This site asks a binder to meet two kinds of chemistry at once: exposed aromatic and aliphatic side chains that are costly to leave in water, and nearby charges that are costly to bury without a partner. It belongs to a virulence factor domain-containing protein from unclassified Gammaproteobacteria.

Target sequence: MAKLKIVYWNDIPGQVVVRVGRRSTRIRLPARFMRAIERASYRLKKQGKDAFFDPWHDVDQPFDGDIREQAKVLVRTLEEHYSEEVLDKLIRASGKDETRSLDS

Starting minibinder, 94 residues: SDERYLFFYVMAAVGDNKKKGGKEGLKKALEEFKESGELRAAVEVIARAAEKDPELRKAFIEALEEVIRDMPLSEDDKEFLRSVVERLKEVSRQ

Co-folded model of the target and the binder:
């Protein structure tokens, strides 16, 4: 019934979402995430690919206990992991995590 | 700016569906906005971005035409969507 999710544009986080029943709370990430998505999407557009709809998807996140507190923890984790350097690398790869391509 | 953030916010709803993104994700997001009474506001946010972006404009016109055909909408909402489609088509003619 309750869900904790990260909404991604490709491997760049865009939002954290808490869904309880029919209600969703969308939690804003720092502006560098939006800017990274904008820059990576420009690169996809130059490749003739859909940058507006296809790259968006969500990933369920496991959680224990209070979902709203766990969402705050998740946001802090994303802020710590996705430095300007990490985002720059993602931007140069059109939002794709190059290490994940080795897994496929 | 607030406009960029609003566009980002609406577009992230495309990804919040359990299906993959694309036009199907957009259609599902608009259904959710209709249920919350925010359909017209969400459509206007995307439309304003589409006025500035020819690729988005083309894709959004196609999606809106599908929505008008397929979603159970009131005639007032259909008229609103048709007016948005015509507005965007006029931008393309300039």
């Amino acid at each position: 019934m309750a869900k904790l999710k990260i909404v991604y544009w490709n491997d760049i986080p865009g939002q954290v979402v808490v869904r309880v029943g029919r209600r969703s709370t969308r939690i804003r990430l720092p502006a560098r995430f939006m800017r990274a998505i904008e820059r990576a999407s420009y690169r996809l557009k130059k490749q003739g690919k859909d940058a507006f709809f296809d790259p968006w998807h969500d990933v369920d996140q496991p959680f224990d206990g209070d979902i709203r507190e766990q969402a705050k923890v998740l946001v802090r984790t994303l802020e710590e992991h996705y430095s300007e350097e990490v985002l720059d690398k993602l931007i140069r790869a059109s939002g794709k995590d190059e290490t994940r391509s080795l897994d496929s | 700016s607030d406009e960029r953030y609003l566009f980002f916010y609406v577009m992230a709803a495309v990804g919040d569906n359990k299906k993959k993104g694309g036009k199907e994700g957009l259609k599902k997001a608009l259904e959710e906005f209709k249920e919350s009474g925010e359909l017209r506001a969400a459509v206007e946010v995307i439309a304003r971005a589409a006025e500035k972006d020819p690729e988005l404009r083309k894709a959004f016109i196609e999606a809106l035409e599908e929505v008008i055909r397929d979603m159970p909408l009131s005639e007032d909402d259909k008229e609103f969507l048709r007016s948005v489609v015509e507005r965007l088509k006029e931008v393309s003619r300039q």

All structures and binding outcomes here are computed predictions, not measurements. Residues belong to the binder unless labelled as the target's. Each candidate is made from and compared with the baseline, the best design so far.

## Candidate 1: D2E/G22K/K34Y

G22, in helix 2, makes a backbone hydrogen bond with target F53, while D2 and K34 have no steady partners. The candidate scores level with the baseline and is set aside. K22 rests against target F53 and F7 gains target F52, but backbone hydrogen bonds to target K5, F53 and D58 disappear. Gains and losses may cancel.

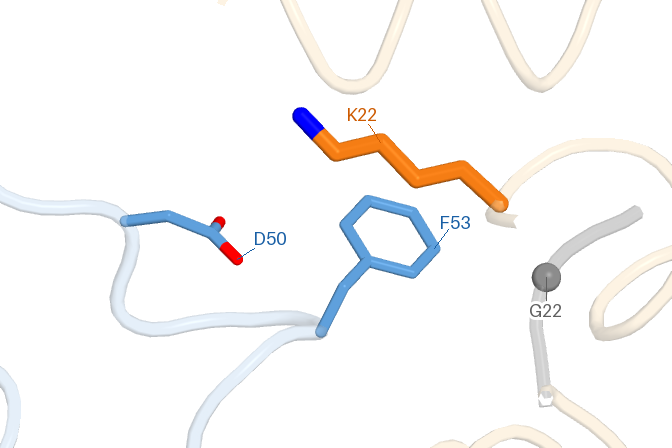
G22K near target D50 and F53, with the old binder overlaid on the new pose (old side chain gray, new orange, target blue). Dashes in these pictures mark polar contacts in a single prediction; only those that persist from model to model count as bonds in the text.

## Candidate 2: A13I/G22Y

A13, in helix 1, grazes target R26, and G22 bonds to the backbone of target F53. This pair scores below the baseline. The model cannot place the binder reliably, so crowding by either larger side chain is only a guess.

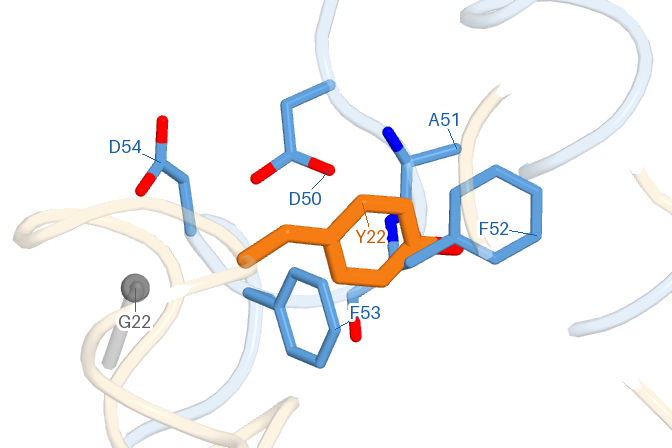
G22Y overlaid on the earlier pose, near target F52, F53 and D54.

## Candidate 3: D16E/K19G/V43I

D16, in helix 1, forms salt bridges with target K5, R19 and R26 but lies near the like charge of target D58. K19 and V43 make no lasting contact. By the model, the candidate is more likely to bind, and it becomes the baseline. E16 keeps the bridges, and its extra reach may ease repulsion from target D58, though the other mutations could contribute.

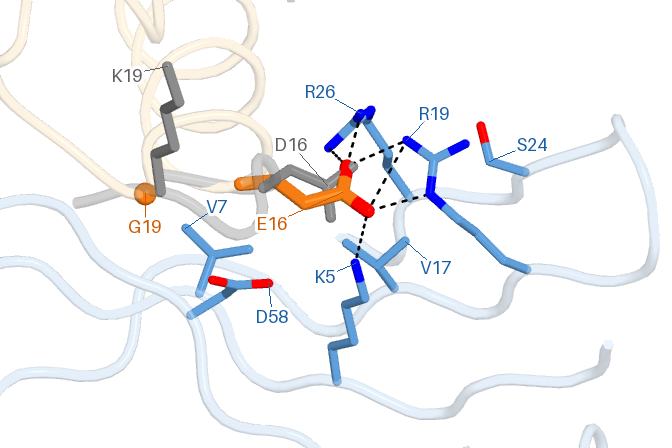
D16E and K19G with target K5, R19, R26 and D58.

## Candidate 4: F8Y/N17F/G25A

F8, in helix 1, nestles against target G14, M34, I37 and W56. N17 brushes target R19, and G25 has no steady partner. The result falls below the baseline. Y8 keeps target M34 and I37 but trades target G14 and W56 for E38. That trade, or the added methyl in helix 2, may outweigh new hydrogen bonds to target Q15 and S24.

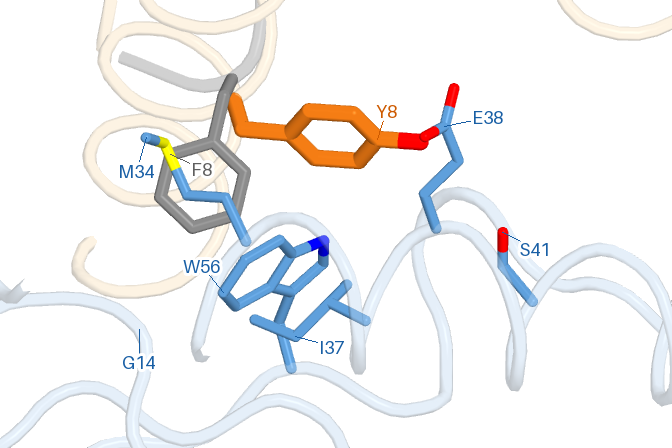
F8Y among target M34, I37, E38 and W56.

## Candidate 5: A13H/G22Q

A13 lightly touches target Q15 and R26, as G22 does target F53 and D54. The model finds binding far less likely and offers no dependable pose. Both positions also changed in candidate 2. Since 22 has accepted lysine, limited room at 13 is a plausible cause.

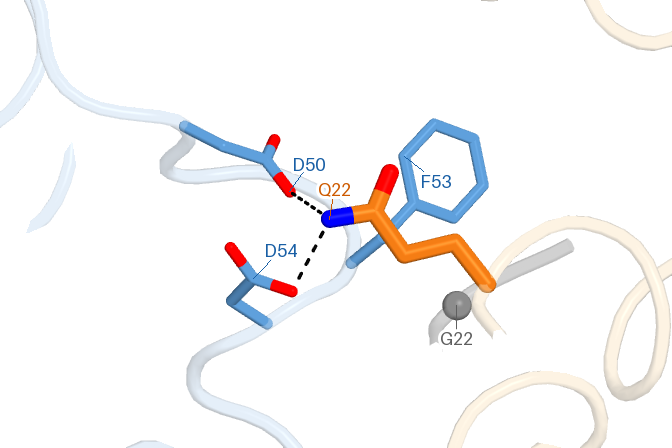
G22Q beside target D50, F53 and D54.

## Candidate 6: E16K/N17Y/E32Q

E16 pairs with target K5, R19 and R26. E32, in helix 2, also bridges to target R19, which N17 skims. This candidate scores far below the baseline, with no trustworthy placement. Reversing one negative charge and removing another probably turns attraction to these basic strands into repulsion.

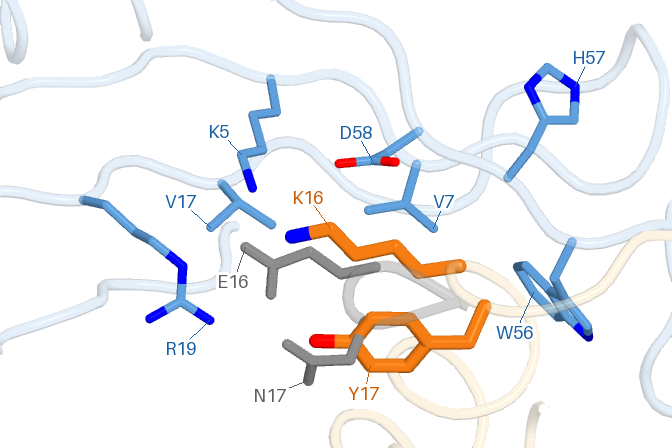
E16K and N17Y overlaid on the earlier pose, near target K5, R19 and D58.

## Candidate 7: F8W/G15A/L56V

F8 occupies the patch around target M34 and I37, G15 grazes the strand bearing target W56, and L56 in helix 4 leans on target F52. Binding is less likely, by the model. W8 extends to target S41 and F52 and A15 meets target W56, but the pose shifts, V56 loses contact, and D53 loses its salt bridge to target K45. Added bulk may displace the binder.

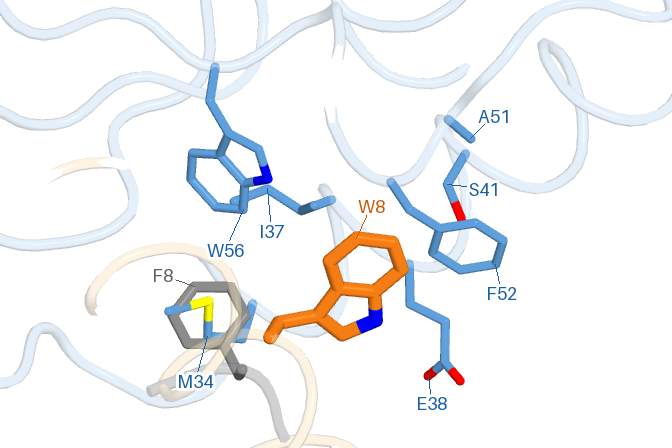
F8W among target M34, I37, S41, F52 and W56.

## Candidate 8: Y5R/N17P/E55R

Y5 lies against target R28, N17 just reaches target R19, and E55 contacts target F52. The score drops far below the baseline, and no reliable complex emerges. Proline may disrupt helix 1, while arginine at 5 would face a like charge.

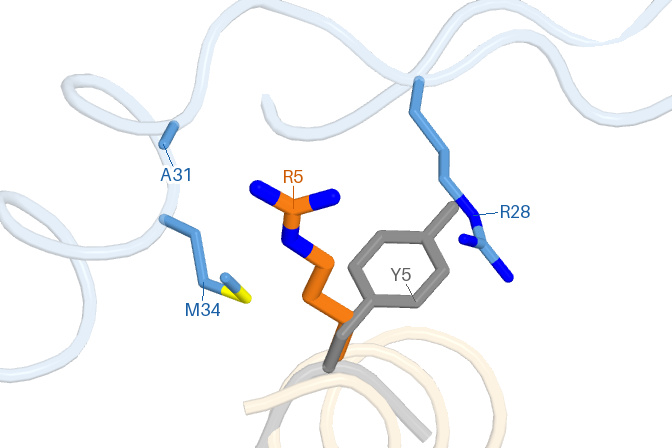
Y5R near target R28, A31 and M34.

## Candidate 9: A12H/E32H/L56V

A12 tucks against target Q15 and W56, E32 pairs with target R19, and L56 covers target F52. The model rates this candidate far less likely to bind and leaves its pose uncertain. Histidine may not fit alanine's space, and the other mutations remove a charge and shorten a hydrophobic side chain.

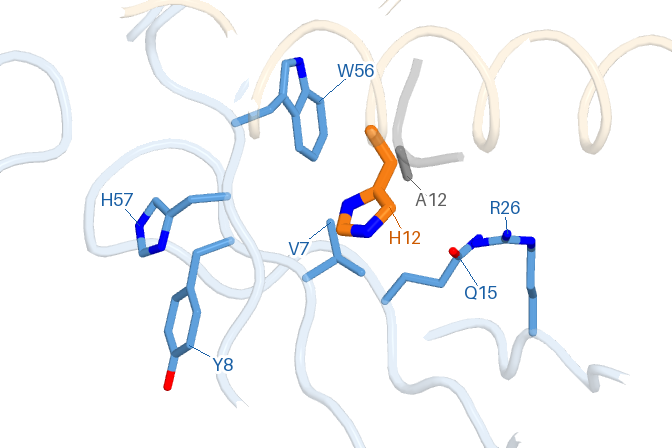
A12H overlaid on the earlier pose, near target Q15 and W56.

## Candidate 10: F8Y/N17F/G22K

F8 contacts target G14, M34, I37 and W56, while N17 skims target R19 and G22 skims target F53 and D54. Scoring above the baseline, this candidate replaces it. Y8 sits against target M34, I37 and E38 and hydrogen-bonds to target S41. F17 lies on target R19, K22 on target F53, and F7 and M11 gain target F52.

Candidate 4 shares F8Y/N17F, so the difference lies in having G22K instead of G25A. Lysine's aliphatic stem may help cover the aromatic loop, in a pose that gives the tyrosine hydroxyl a partner.

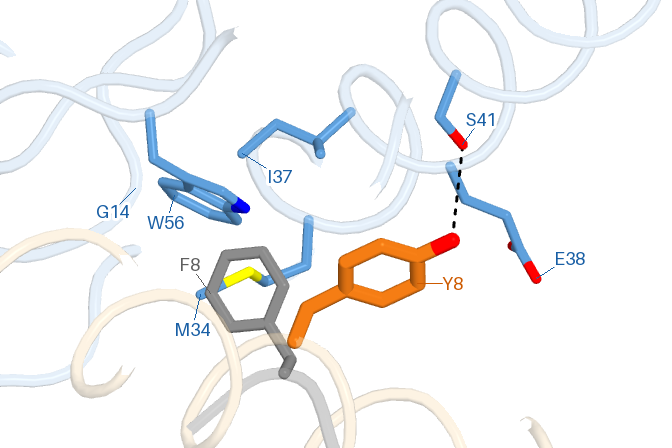
F8Y with target M34, I37, E38 and S41.

## Candidate 11: E3D/F33Y

Neither E3, near the N terminus, nor F33, in helix 2, steadily touches the target. By the model, the candidate is far more likely to bind, and it becomes the baseline. The new residues also stay off the interface. Y5 moves from target R28 to R35, Y9 moves from target R26 to M34, and E32 settles against target R26. A subtle repositioning is possible, but the contacts do not explain so large a gain.

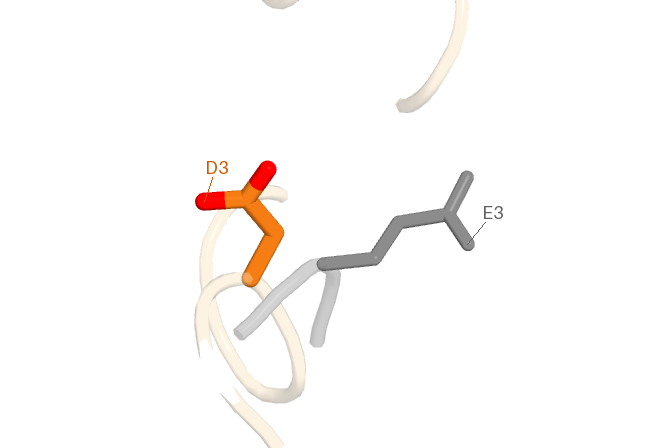
E3D, with no target residue close enough to draw.

## Candidate 12: Y8R/A13W/K18M

Y8 spans target M34, I37, E38 and S41, and A13 grazes target Q15 and R26. K18 rests on target F53 and bonds to the backbone of target W56. The candidate lands far below the baseline, without a credible pose. Charge in a hydrophobic patch, bulk at 13 and loss of the lysine amine could each be responsible.

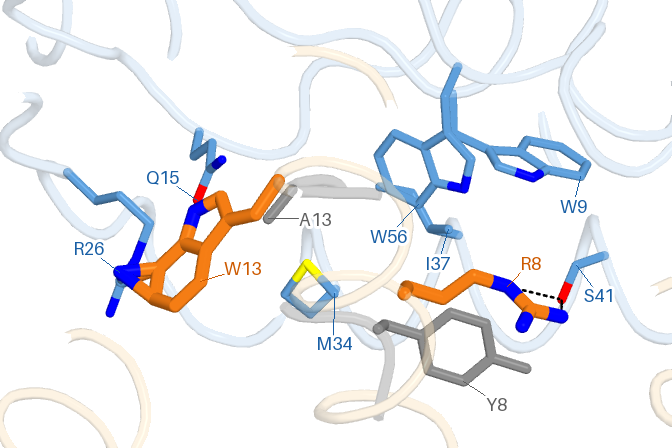
Y8R and A13W with target Q15, R26, M34 and I37.

## Candidate 13: Y9L/E32Q/K52R

Y9 contacts target R28 and M34, E32 bridges to target R26, and K52 has no steady partner. Modelled binding becomes far less likely, and the placement is unresolved. Leucine lacks a flat ring to lay against arginine and glutamine cannot form a salt bridge, so either loss may matter.

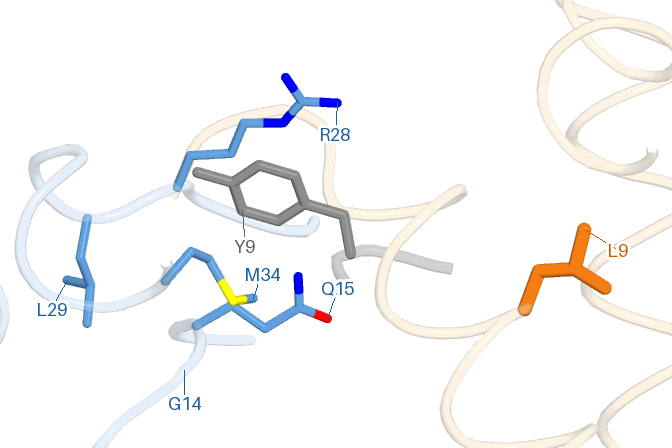
Y9L overlaid on the earlier pose, near target R28 and M34.

## Candidate 14: Y8F/M11F/K18P

Y8 hydrogen-bonds to target S41, M11 fits among target F52, F53 and W56, and K18 engages target F53 and W56. This set scores far below the baseline and yields no reliable structure. Earlier designs docked with F8, which points suspicion toward proline in helix 1 or a rigid ring replacing flexible methionine.

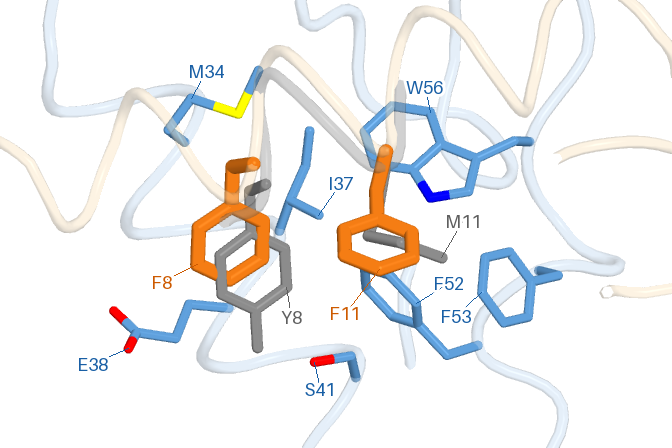
Y8F and M11F with target S41, F52, F53 and W56.

## Candidate 15: Y9L/F17K

Y9 lies against target R28 and M34, while F17 now only brushes target R19 and R26. The model judges binding far less likely and cannot settle on a pose. The recurrence of Y9L suggests that the ring matters, although K17 could also repel the target's arginines.

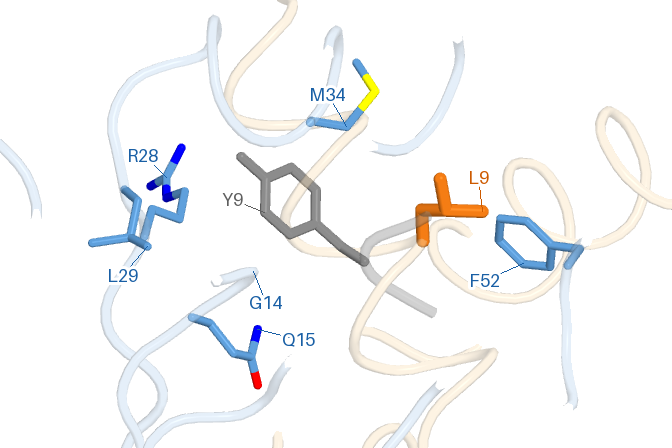
Y9L near target Q15, R28 and M34.

## Candidate 16: G15R/F17Q/K18Y

G15 skims target W56, F17 skims target R19 and R26, and K18 holds target F53 and W56. The result is far below the baseline. R15 hydrogen-bonds to the backbone of target F53 and W56, but Y18 has no stable contact and Q17 only grazes target R26. L56 loses target F52, and E32 its packing against target R26. The new bonds apparently cannot offset these losses.

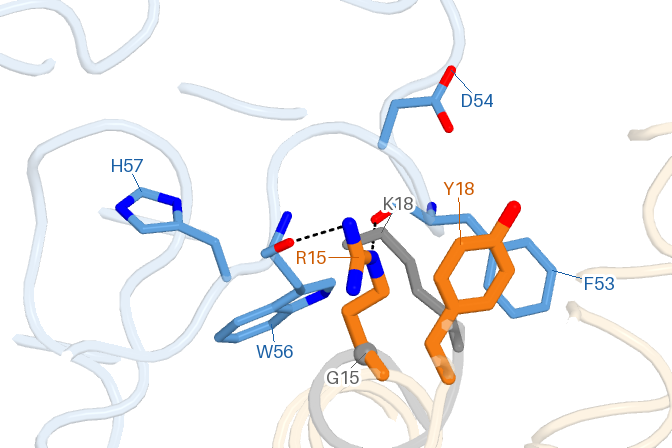
G15R and K18Y beside target F53, D54 and W56.

## Candidate 17: Y8F/K22L/L39N

Y8 bonds to target S41, K22 lies on target F53, and L39 in helix 3 is off the interface. The candidate is far less likely to bind, by the model, and its pose is uncertain. Losing the hydroxyl or the lysine may hurt, or asparagine may destabilize the binder's own fold.

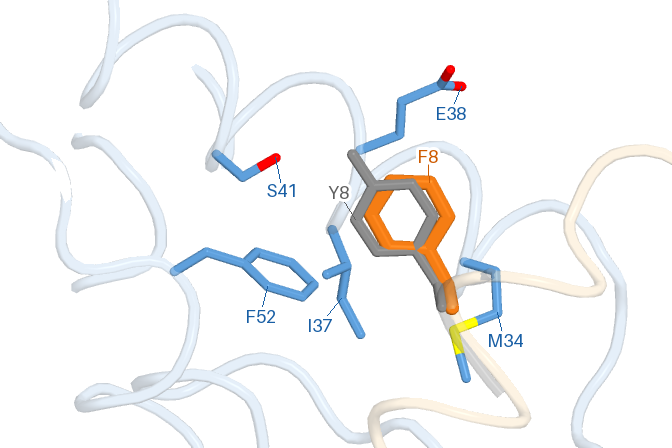
Y8F near target M34, I37 and S41.

## What the predictions favor

The best design is candidate 11, which carries E3D/F8Y/D16E/N17F/K19G/G22K/F33Y/V43I and scores far above the start, with a confidently predicted interface.

Final sequence: SDDRYLFYYVMAAVGEFKGKGKKEGLKKALEEYKESGELRAAIEVIARAAEKDPELRKAFIEALEEVIRDMPLSEDDKEFLRSVVERLKEVSRQ

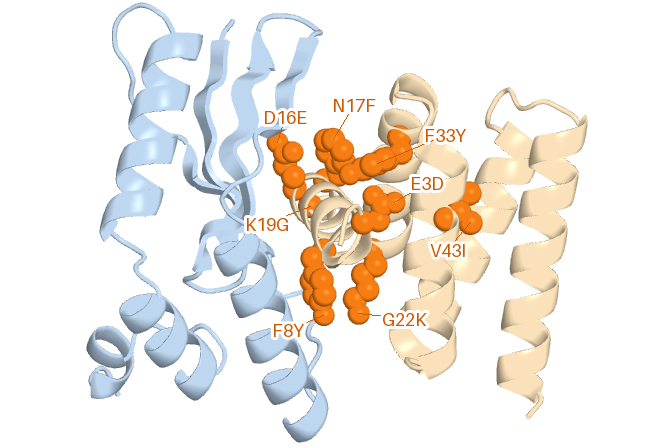
The final complex, with the target pale blue, the binder pale orange and mutated side chains as orange spheres.

Helix 1 carries most of the interface. The predictions favor aromatic rings at 5, 8 and 9 around target M34, with Y8 bonding to target S41. They favor nonpolar cover for target F52, F53 and W56, supplied by F7, M11, V14, L26, L56 and the stems of K18 and K22. Acids at 16 and 32 suit the basic strands, while R4 pairs with target E38 and D53 with target K45. D3 and Y33 are worth keeping together despite their lack of contacts.

Because mutations came in groups, the cautions are inferences. The predictions disfavor enlarging 12, 13 or 15, putting proline in helix 1, removing the ring at 9, replacing K18, and losing acids or adding positive charge opposite the target's arginines.